# Mutating a nanobody against RPB7

A phenylalanine is the only aromatic residue in this site on RPB7, a subunit of RNA polymerase II. The rest of the site, mostly strands and loops, mixes small and aliphatic residues with polar and acidic ones.

Target sequence: MSRDIVIHPKYLGPQLNQFIQRRLLLEVEGKCDGVYGFIIAVTTIDHIGLGKITVGQGFVSYPLNFKAVVFRPFKGEVLDAVVEKVNNVGIFAQAGPLMCFISRYNIPDTIQFDPSGGQPCYKSQNEESVIKEGDAIRLRLINIRVELNEISAAATIREDYLGKL

Starting nanobody: EVQLVESGGGQVETGGSLRLSCQASGSTSSIYTMAWFRQRPGKEREFVATIFVFIGRATYGSSVKGRFTISRDNAKSTVYLQMNSLKPEDTAVYYCYAQLRRSSSWGQGTQVTVSS

Predicted starting complex, target first:
């Protein structure tokens, strides 16, 4: 993978490589790339190229080549996620860097939306299963949406091994 | 926002073992990756190991592969680094790192010294 890293002139000095490397981590880790997926952690910096001074500002641009651990979601994967939001259309859950949406049609019929009380939730008739904001759930990806700098997914909890953990 | 506290560092002989711990506190449910980095004397910070919280997969730096094992205890929000067959070149400050959706957090570091 490659990135151009821009450094303010005040960081030019004996610790320049440390600043360049730290800057790479801040710019790429936790970001989504439509080709590679979510960049989780940089593992190796293969090359730091020669700096190029930008016109008018005096900043220095360094081309870097690096390797990283990535997460690319695939249809059919089973992931653990944290519920971010619950409403009458479904459950929004975060599986690592991936935002997942579980529509109400992908929630078992035995678990219904309950807007009453202090916190909206999906709960079973006997209240043995309650899914609300902050809960851990296991879901399966059923559709992946890829945009330029964003990946999201639709998911289901309709199977016996899925749902609240 | 999370806080990370490392422990388990110390002095050990070549060929020995140590187990580092990193306890996370605060908004720990938003953490999706935890990792260890180290900085050896006079060297740049280097990647040691990472574990994906949401899938349980681990990845290692080439210099520690086969000797170090990263694991986690979700109930305690704690990540461990088991370091075996230690060498003098493993002497470093070891830093815990957590990746959240829109932020990251570093621990203060714990010193590991491997004597000849």
């Amino acid at each position: 993978m490659s990135r151009d890293i821009v450094i303010h002139p005040k960081y030019l000095g004996p610790q320049l490589n440390q600043f360049i490397q730290r800057r790479l981590l801040l710019e790429v880790e936790g970001k989504c790339d439509g080709v590679y997926g979510f960049i989780i952690a940089v593992t190796t910096i293969d090359h730091i190229g020669l700096g190029k001074i930008t016109v008018g500002q005096g900043f220095v641009s360094y081309p870097l080549n690096f390797k990283a651990v990535v997460f690319r979601p695939f249809k059919g994967e089973v992931l653990d996620a944290v519920v971010e939001k619950v409403n009458n259309v479904g459950i929004f859950a975060q599986a690592g860097p991936l935002m997942c949406f579980i529509s109400r049609y992908n929630i078992p019929d035995t678990i219904q939306f309950d807007p009453s009380g202090g916190q909206p939730c999906y709960k079973s008739q006997n209240e043995e299963s309650v899914i609300k904001e902050g809960d851990a759930i296991r879901l399966r990806l059923i559709n992946i949406r890829v945009e330029l700098n964003e990946i999201s997914a639709a998911a289901t909890i309709r199977e016996d091994y899925l749902g609240k953990l | 926002e999370v806080q990370l506290v490392e422990s388990g560092g110390g002095q050990v002989e070549t060929g020995g073992s140590l187990r580092l711990s990193c306890q996370a506190s605060g908004s720990t449910s938003s953490i999706y990756t935890m990792a260890w980095f180290r900085q050896r004397p006079g060297k740049e910070r280097e990647f040691v190991a990472t574990i994906f919280v949401f899938i349980g997969r681990a990845t290692y730096g080439s210099s520690v592969k086969g000797r170090f094992t990263i694991s986690r205890d979700n109930a305690k929000s704690t990540v461990y680094l088991q370091m075996n067959s230690l060498k003098p070149e493993d002497t470093a400050v070891y830093y815990c790192y957590a990746q959240l959706r829109r932020s990251s957090s570093w621990g203060q570091g714990t010193q590991v010294t491997v004597s000849s």

Every structure and every effect on binding described here comes from computation, not experiment. Numbering runs sequentially along each chain, without an antibody scheme. Each step mutates the parent, the best nanobody so far, and is compared with it. The first parent cannot be placed reliably on the target.

## Step 1: Y97R

What happens when Y97, in the nanobody's CDR3, becomes arginine?

Prediction: The mutant ranks better and becomes the parent. The nanobody now finds a definite position, with R97 forming a salt bridge to the target's E29. That charge pairing, which tyrosine cannot offer, probably anchors it.

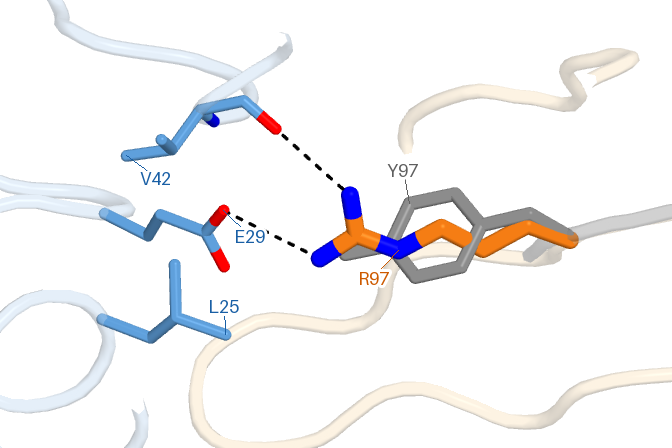
Y97R near target L25, E29 and V42, with the old binder laid onto the new pose, the old side chain gray, the new one orange and target residues blue. The close-ups each come from a single predicted structure, whose polar contacts are dashed; a bond that most other predictions lack is treated as absent in the text.

## Step 2: R97L

How does leucine fare at the same position?

Prediction: R97L underperforms in silico and is dropped. Leucine cannot pair with the target's E29, and the placement becomes uncertain again, suggesting that hydrophobic bulk is no substitute for charge.

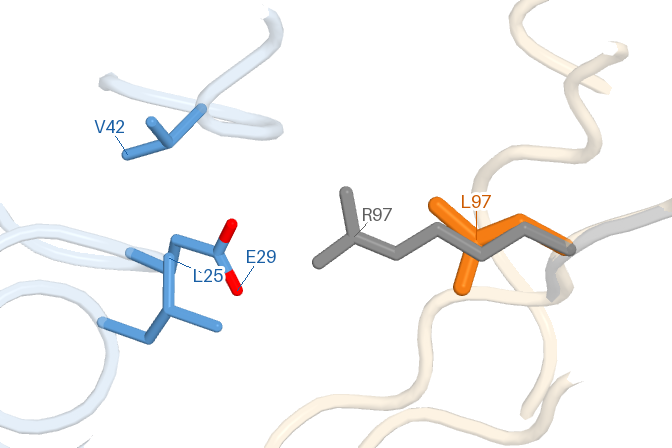
R97L laid onto the parent's pose, near target L25, E29 and V42.

## Step 3: F54T

What does threonine do in place of CDR2's F54?

Prediction: F54T is predicted to be neutral, so the parent stays. F54 lies against target F71, A95, G96 and P97, with a backbone hydrogen bond to D80, whereas threonine only grazes D80. The nanobody repositions, losing some CDR2 contacts while its E44, F47 and T59 reach target Q18, A41 and V69, which may compensate.

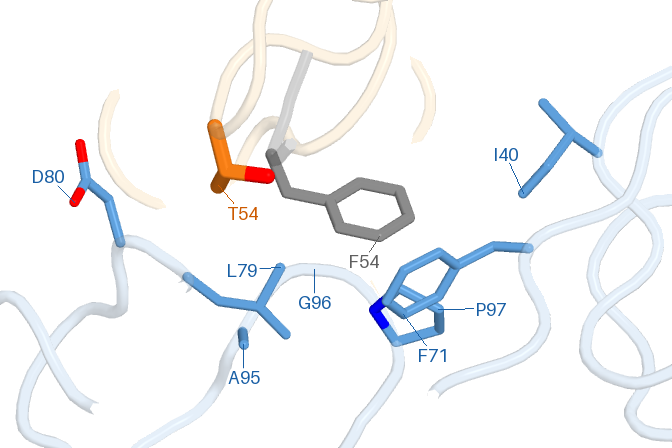
F54T, with target residues including F71, D80 and A95.

## Step 4: F54L

And leucine at position 54?

Prediction: F54L ranks about level with the parent and is not kept. Leucine covers less than the ring does, touching target D80 and A95. The nanobody moves again, gaining its T59 contact with target V69 but losing others, including its R57 salt bridge to target E77.

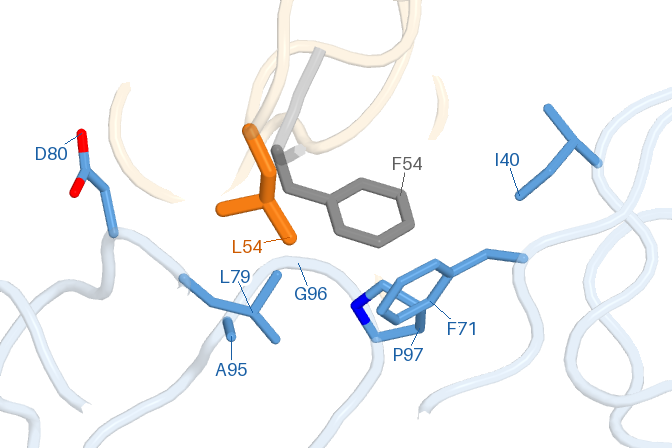
F54L, with target residues including L79, D80 and A95.

## Step 5: F54R/R97Y/Q99L

What follows from combining F54R in CDR2 with R97Y and Q99L in CDR3?

Prediction: The effect is negative, and the trio is discarded. No dependable binding position remains. Q99 only brushes target E29 and I40 in the parent, so removing the R97 salt bridge is a likelier cause, though these mutations are not separated here.

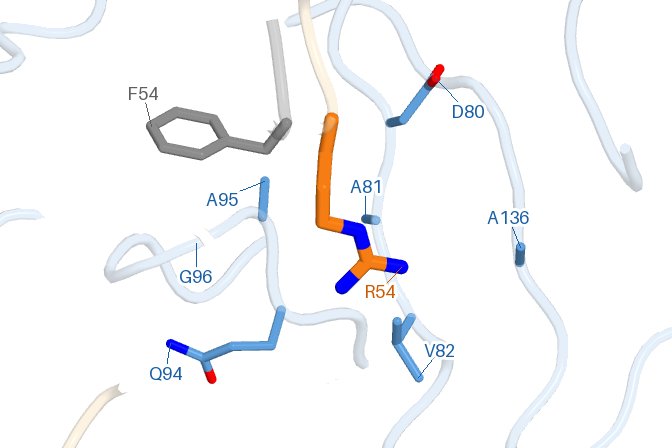
F54R laid onto the parent's pose, near target D80, Q94 and A95.

## Step 6: F54K

What about lysine at position 54?

Prediction: F54K makes no clear difference, and the parent stands. Lysine finds no lasting partner, yet the nanobody resettles, with its F47 and T59 on target A41 and V69 and its R97 hydrogen-bonded to the target's I40 backbone. Despite its many contacts, the F54 ring appears dispensable.

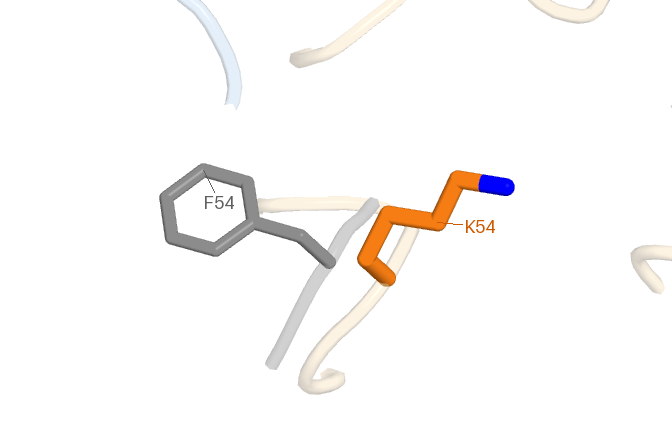
F54K, with the old binder laid onto the new pose and no target residue close enough to draw.

## Step 7: R57Y

How does CDR2 respond when R57 becomes tyrosine?

Prediction: The mutation is neutral and is left behind. The salt bridge to target E77 dwindles to a glancing contact, while the nanobody's E44 gains a hydrogen bond to target Q21. This charge pair seems to matter less than the one at E29.

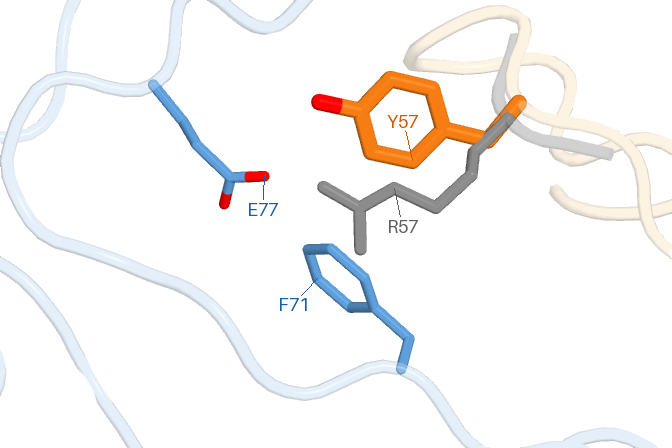
R57Y beside target F71 and E77.

## Step 8: R97G

What if position 97 has no side chain?

Prediction: R97G ranks worse and is set aside. The salt bridge to target E29 disappears, along with any reliable placement. Since tyrosine, leucine and glycine all share this result, the missing charge explains it better than size does.

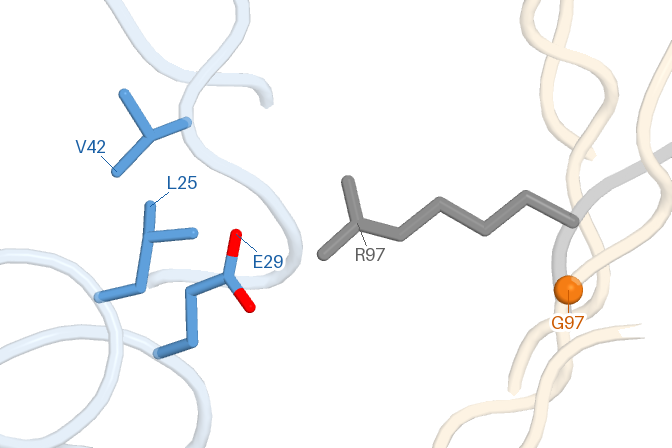
R97G near target L25, E29 and V42.

## Step 9: F52H

What is the effect of histidine at CDR2's F52?

Prediction: F52H is strongly deleterious and goes no further. F52 rests on target I40, V69, V70 and F71, and with histidine the nanobody has no well-defined position. A polar ring probably suits this hydrophobic patch poorly.

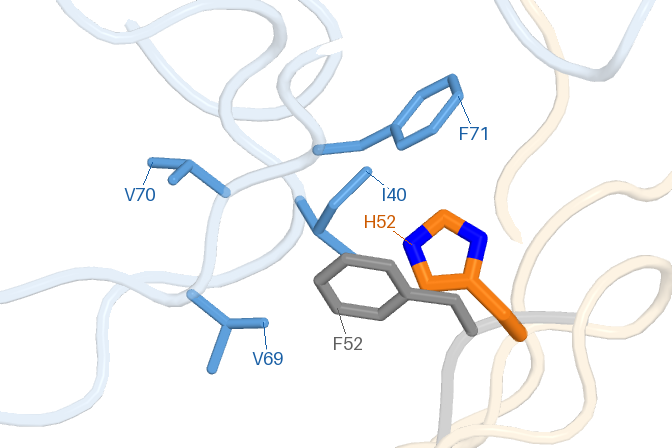
F52H among target I40, V69, V70 and F71.

## Step 10: I55M

How does methionine compare with CDR2's I55?

Prediction: I55M outperforms the parent in silico and replaces it. Isoleucine touches only target L79, while the longer, flexible methionine also reaches F71, a plausible source of the gain. The nanobody's E44, F47 and F54 pick up target Q18, A41 and L79, although its R57 salt bridge lapses.

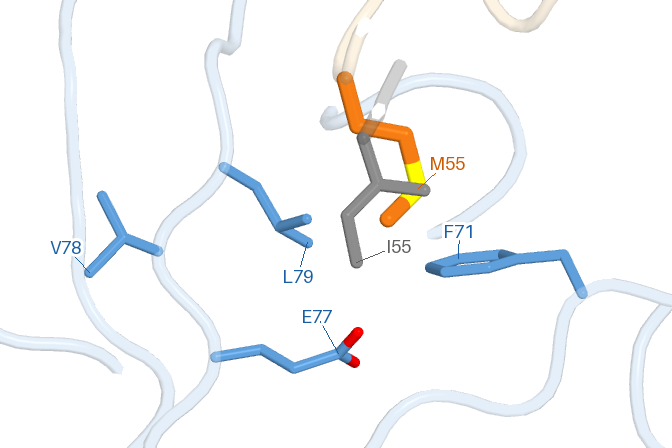
I55M beside target F71, E77 and L79.

## Step 11: Y32F/R97K/R101T

What do Y32F in CDR1 and R97K and R101T in CDR3 do together?

Prediction: The combination ranks worse and is not adopted. F32 keeps target G96 and P97 and adds I40. K97 preserves the salt bridge to target E29 but loses arginine's hydrogen bond to the I40 backbone, and T101 gives up a hydrogen bond and packing with target Q94. Either loss could contribute.

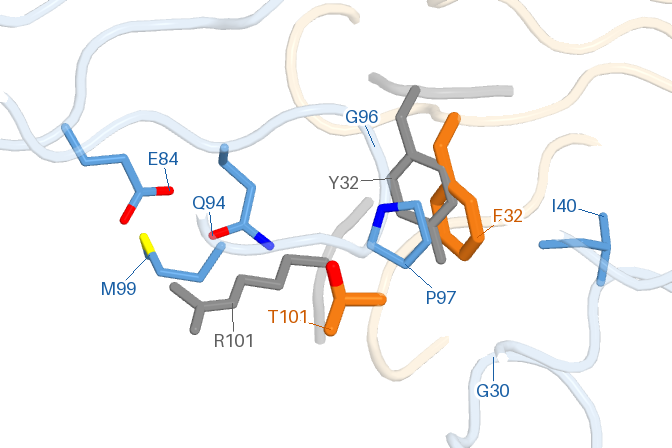
Y32F/R101T, with target residues including I40, Q94, G96 and P97.

## Step 12: M55T

How does threonine fare at position 55?

Prediction: The effect of M55T is negative, so methionine stays. Threonine holds target L79 but not F71, and the neighboring gains of step 10 vanish even as the R57 salt bridge returns. A short, partly polar side chain seems unable to span both hydrophobic residues.

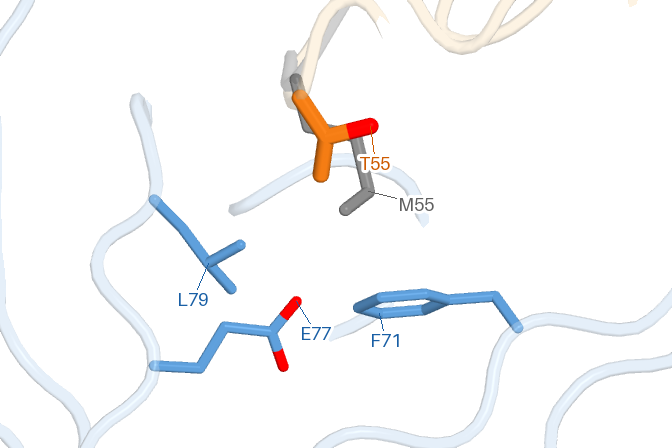
M55T beside target F71, E77 and L79.

## Step 13: F52I/F54T/R101K

What comes of F52I and F54T in CDR2 together with R101K in CDR3?

Prediction: The set is beneficial, and all three mutations carry forward. I52 retains only target F71, and K101 lets go of target Q94. However, the nanobody settles differently: T54 hydrogen-bonds to the target backbone at D80 and G96, while its Y32, T50 and M55 gain target Q94, I40 and A95. F54T alone is neutral in an earlier parent, so no single mutation can take the credit.

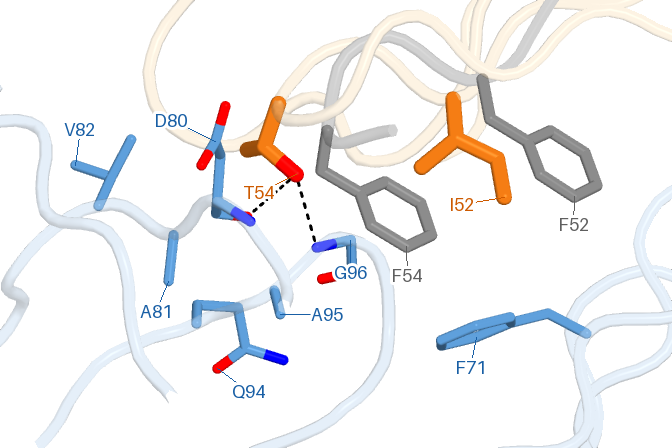
F52I/F54T, with target residues including F71, D80 and G96.

## Step 14: M55Y

What does tyrosine do at position 55?

Prediction: M55Y underperforms in silico and is dropped. The ring keeps methionine's contacts with target F71, L79 and A95 and adds D80, so the contacts alone do not explain the decline.

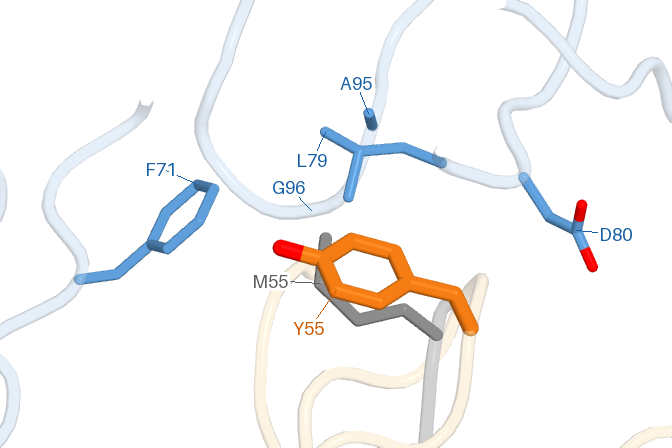
M55Y among target F71, L79, D80 and A95.

## Step 15: M55F

And phenylalanine at position 55?

Prediction: M55F ranks better and becomes the parent. It too adds target D80 to F71, L79 and A95. Because it meets the same residues as tyrosine, a ring seems to suit this largely hydrophobic spot, while a hydroxyl may be costly to accommodate.

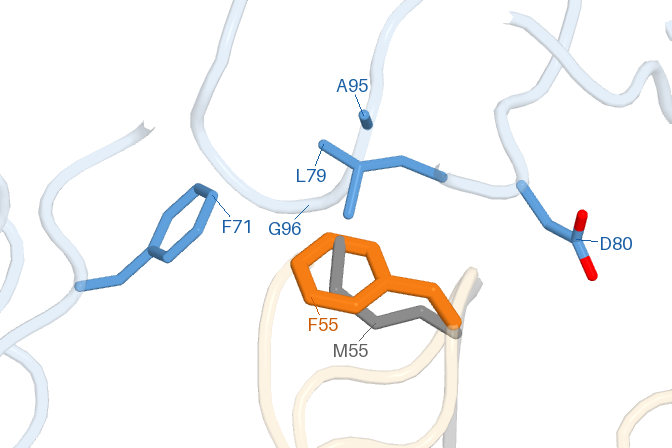
M55F among target F71, L79, D80 and A95.

## Step 16: Y32F/R57V/R97H

What happens with Y32F, R57V and R97H, one in each CDR?

Prediction: The effect is strongly negative, and the parent is retained. The nanobody can no longer be placed with confidence. Valine and mostly uncharged histidine replace the arginines paired with target E77 and E29, while Y32F alters the residue lying on target Q94, G96 and P97. Earlier steps point toward R97H, but it is not isolated.

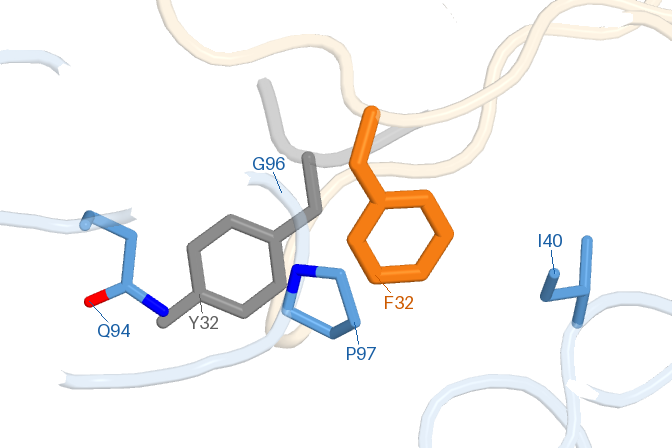
Y32F near target I40, Q94, G96 and P97.

## Step 17: F55L

How does leucine compare with F55?

Prediction: F55L ranks far worse and is rejected. Leucine still meets target F71, L79 and A95 but loses D80, while the nanobody's I52 gains target I40. That modest change hardly accounts for the drop; perhaps a flat ring fills the space more closely.

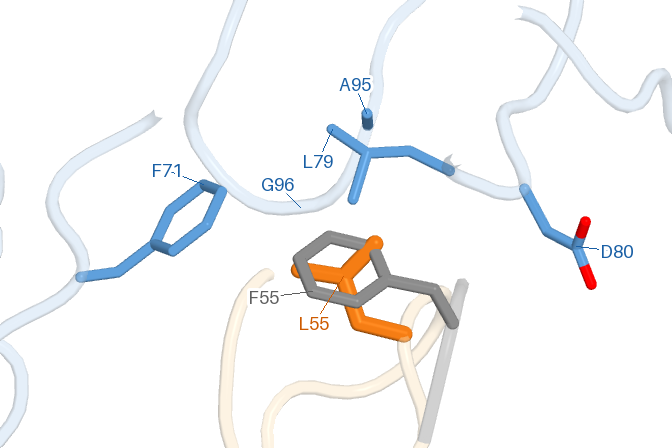
F55L among target F71, L79, D80 and A95.

## Step 18: I52L

What if CDR2's I52 becomes its isomer, leucine?

Prediction: I52L is strongly deleterious, so isoleucine stays. Leucine adds target I40 to the F71 contact, but the nanobody's T54 loses its hydrogen bond to the target's D80 backbone. The different branching may nudge the loop out of alignment.

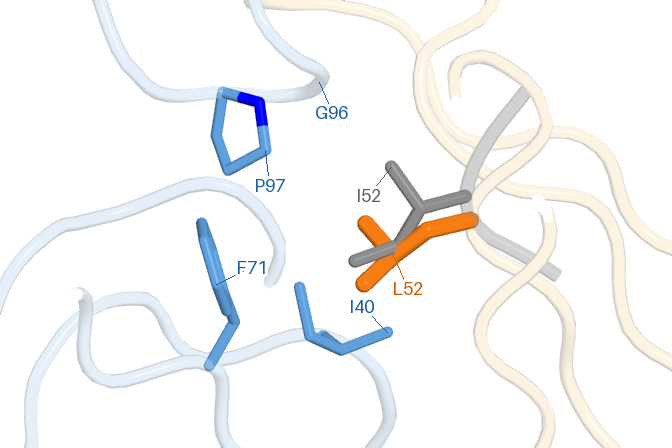
I52L near target I40, F71, G96 and P97.

## The resulting nanobody

The best design overall comes from step 15 and carries F52I/F54T/I55F/Y97R/R101K. It ranks far better than the start, with a confidently predicted interface.

Final sequence: EVQLVESGGGQVETGGSLRLSCQASGSTSSIYTMAWFRQRPGKEREFVATIIVTFGRATYGSSVKGRFTISRDNAKSTVYLQMNSLKPEDTAVYYCRAQLKRSSSWGQGTQVTVSS

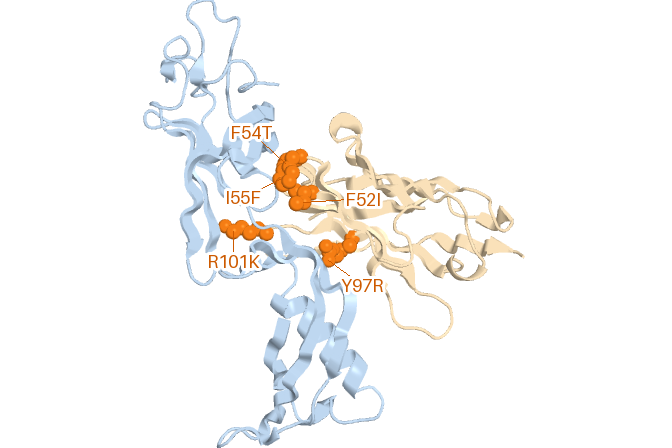
The whole final complex, with the target pale blue, the binder pale orange and side chains that differ from the start as orange spheres.

## What does this target want from a binder?

The predictions favor a positive charge at nanobody position 97, facing target E29, with arginine also bonding to the target's I40 backbone. They favor hydrophobic CDR2 side chains around target F71: phenylalanine at 55, extending to L79, D80 and A95, and isoleucine at 52. Position 54 is tolerant in the early pose, but in the final one threonine hydrogen-bonds to the target backbone at D80 and G96.

In support, the nanobody's Y32 covers target Q94, G96 and P97, its T33 and T50 meet I40, and its framework F47 lies on A41, T43 and V69. Its R57 pairs with target E77, though that bridge appears replaceable in an earlier parent.

The predictions disfavor uncharged residues at 97, histidine or leucine at 52, and threonine, tyrosine or leucine at 55. Around F71, exact shape appears to matter more than touching additional residues.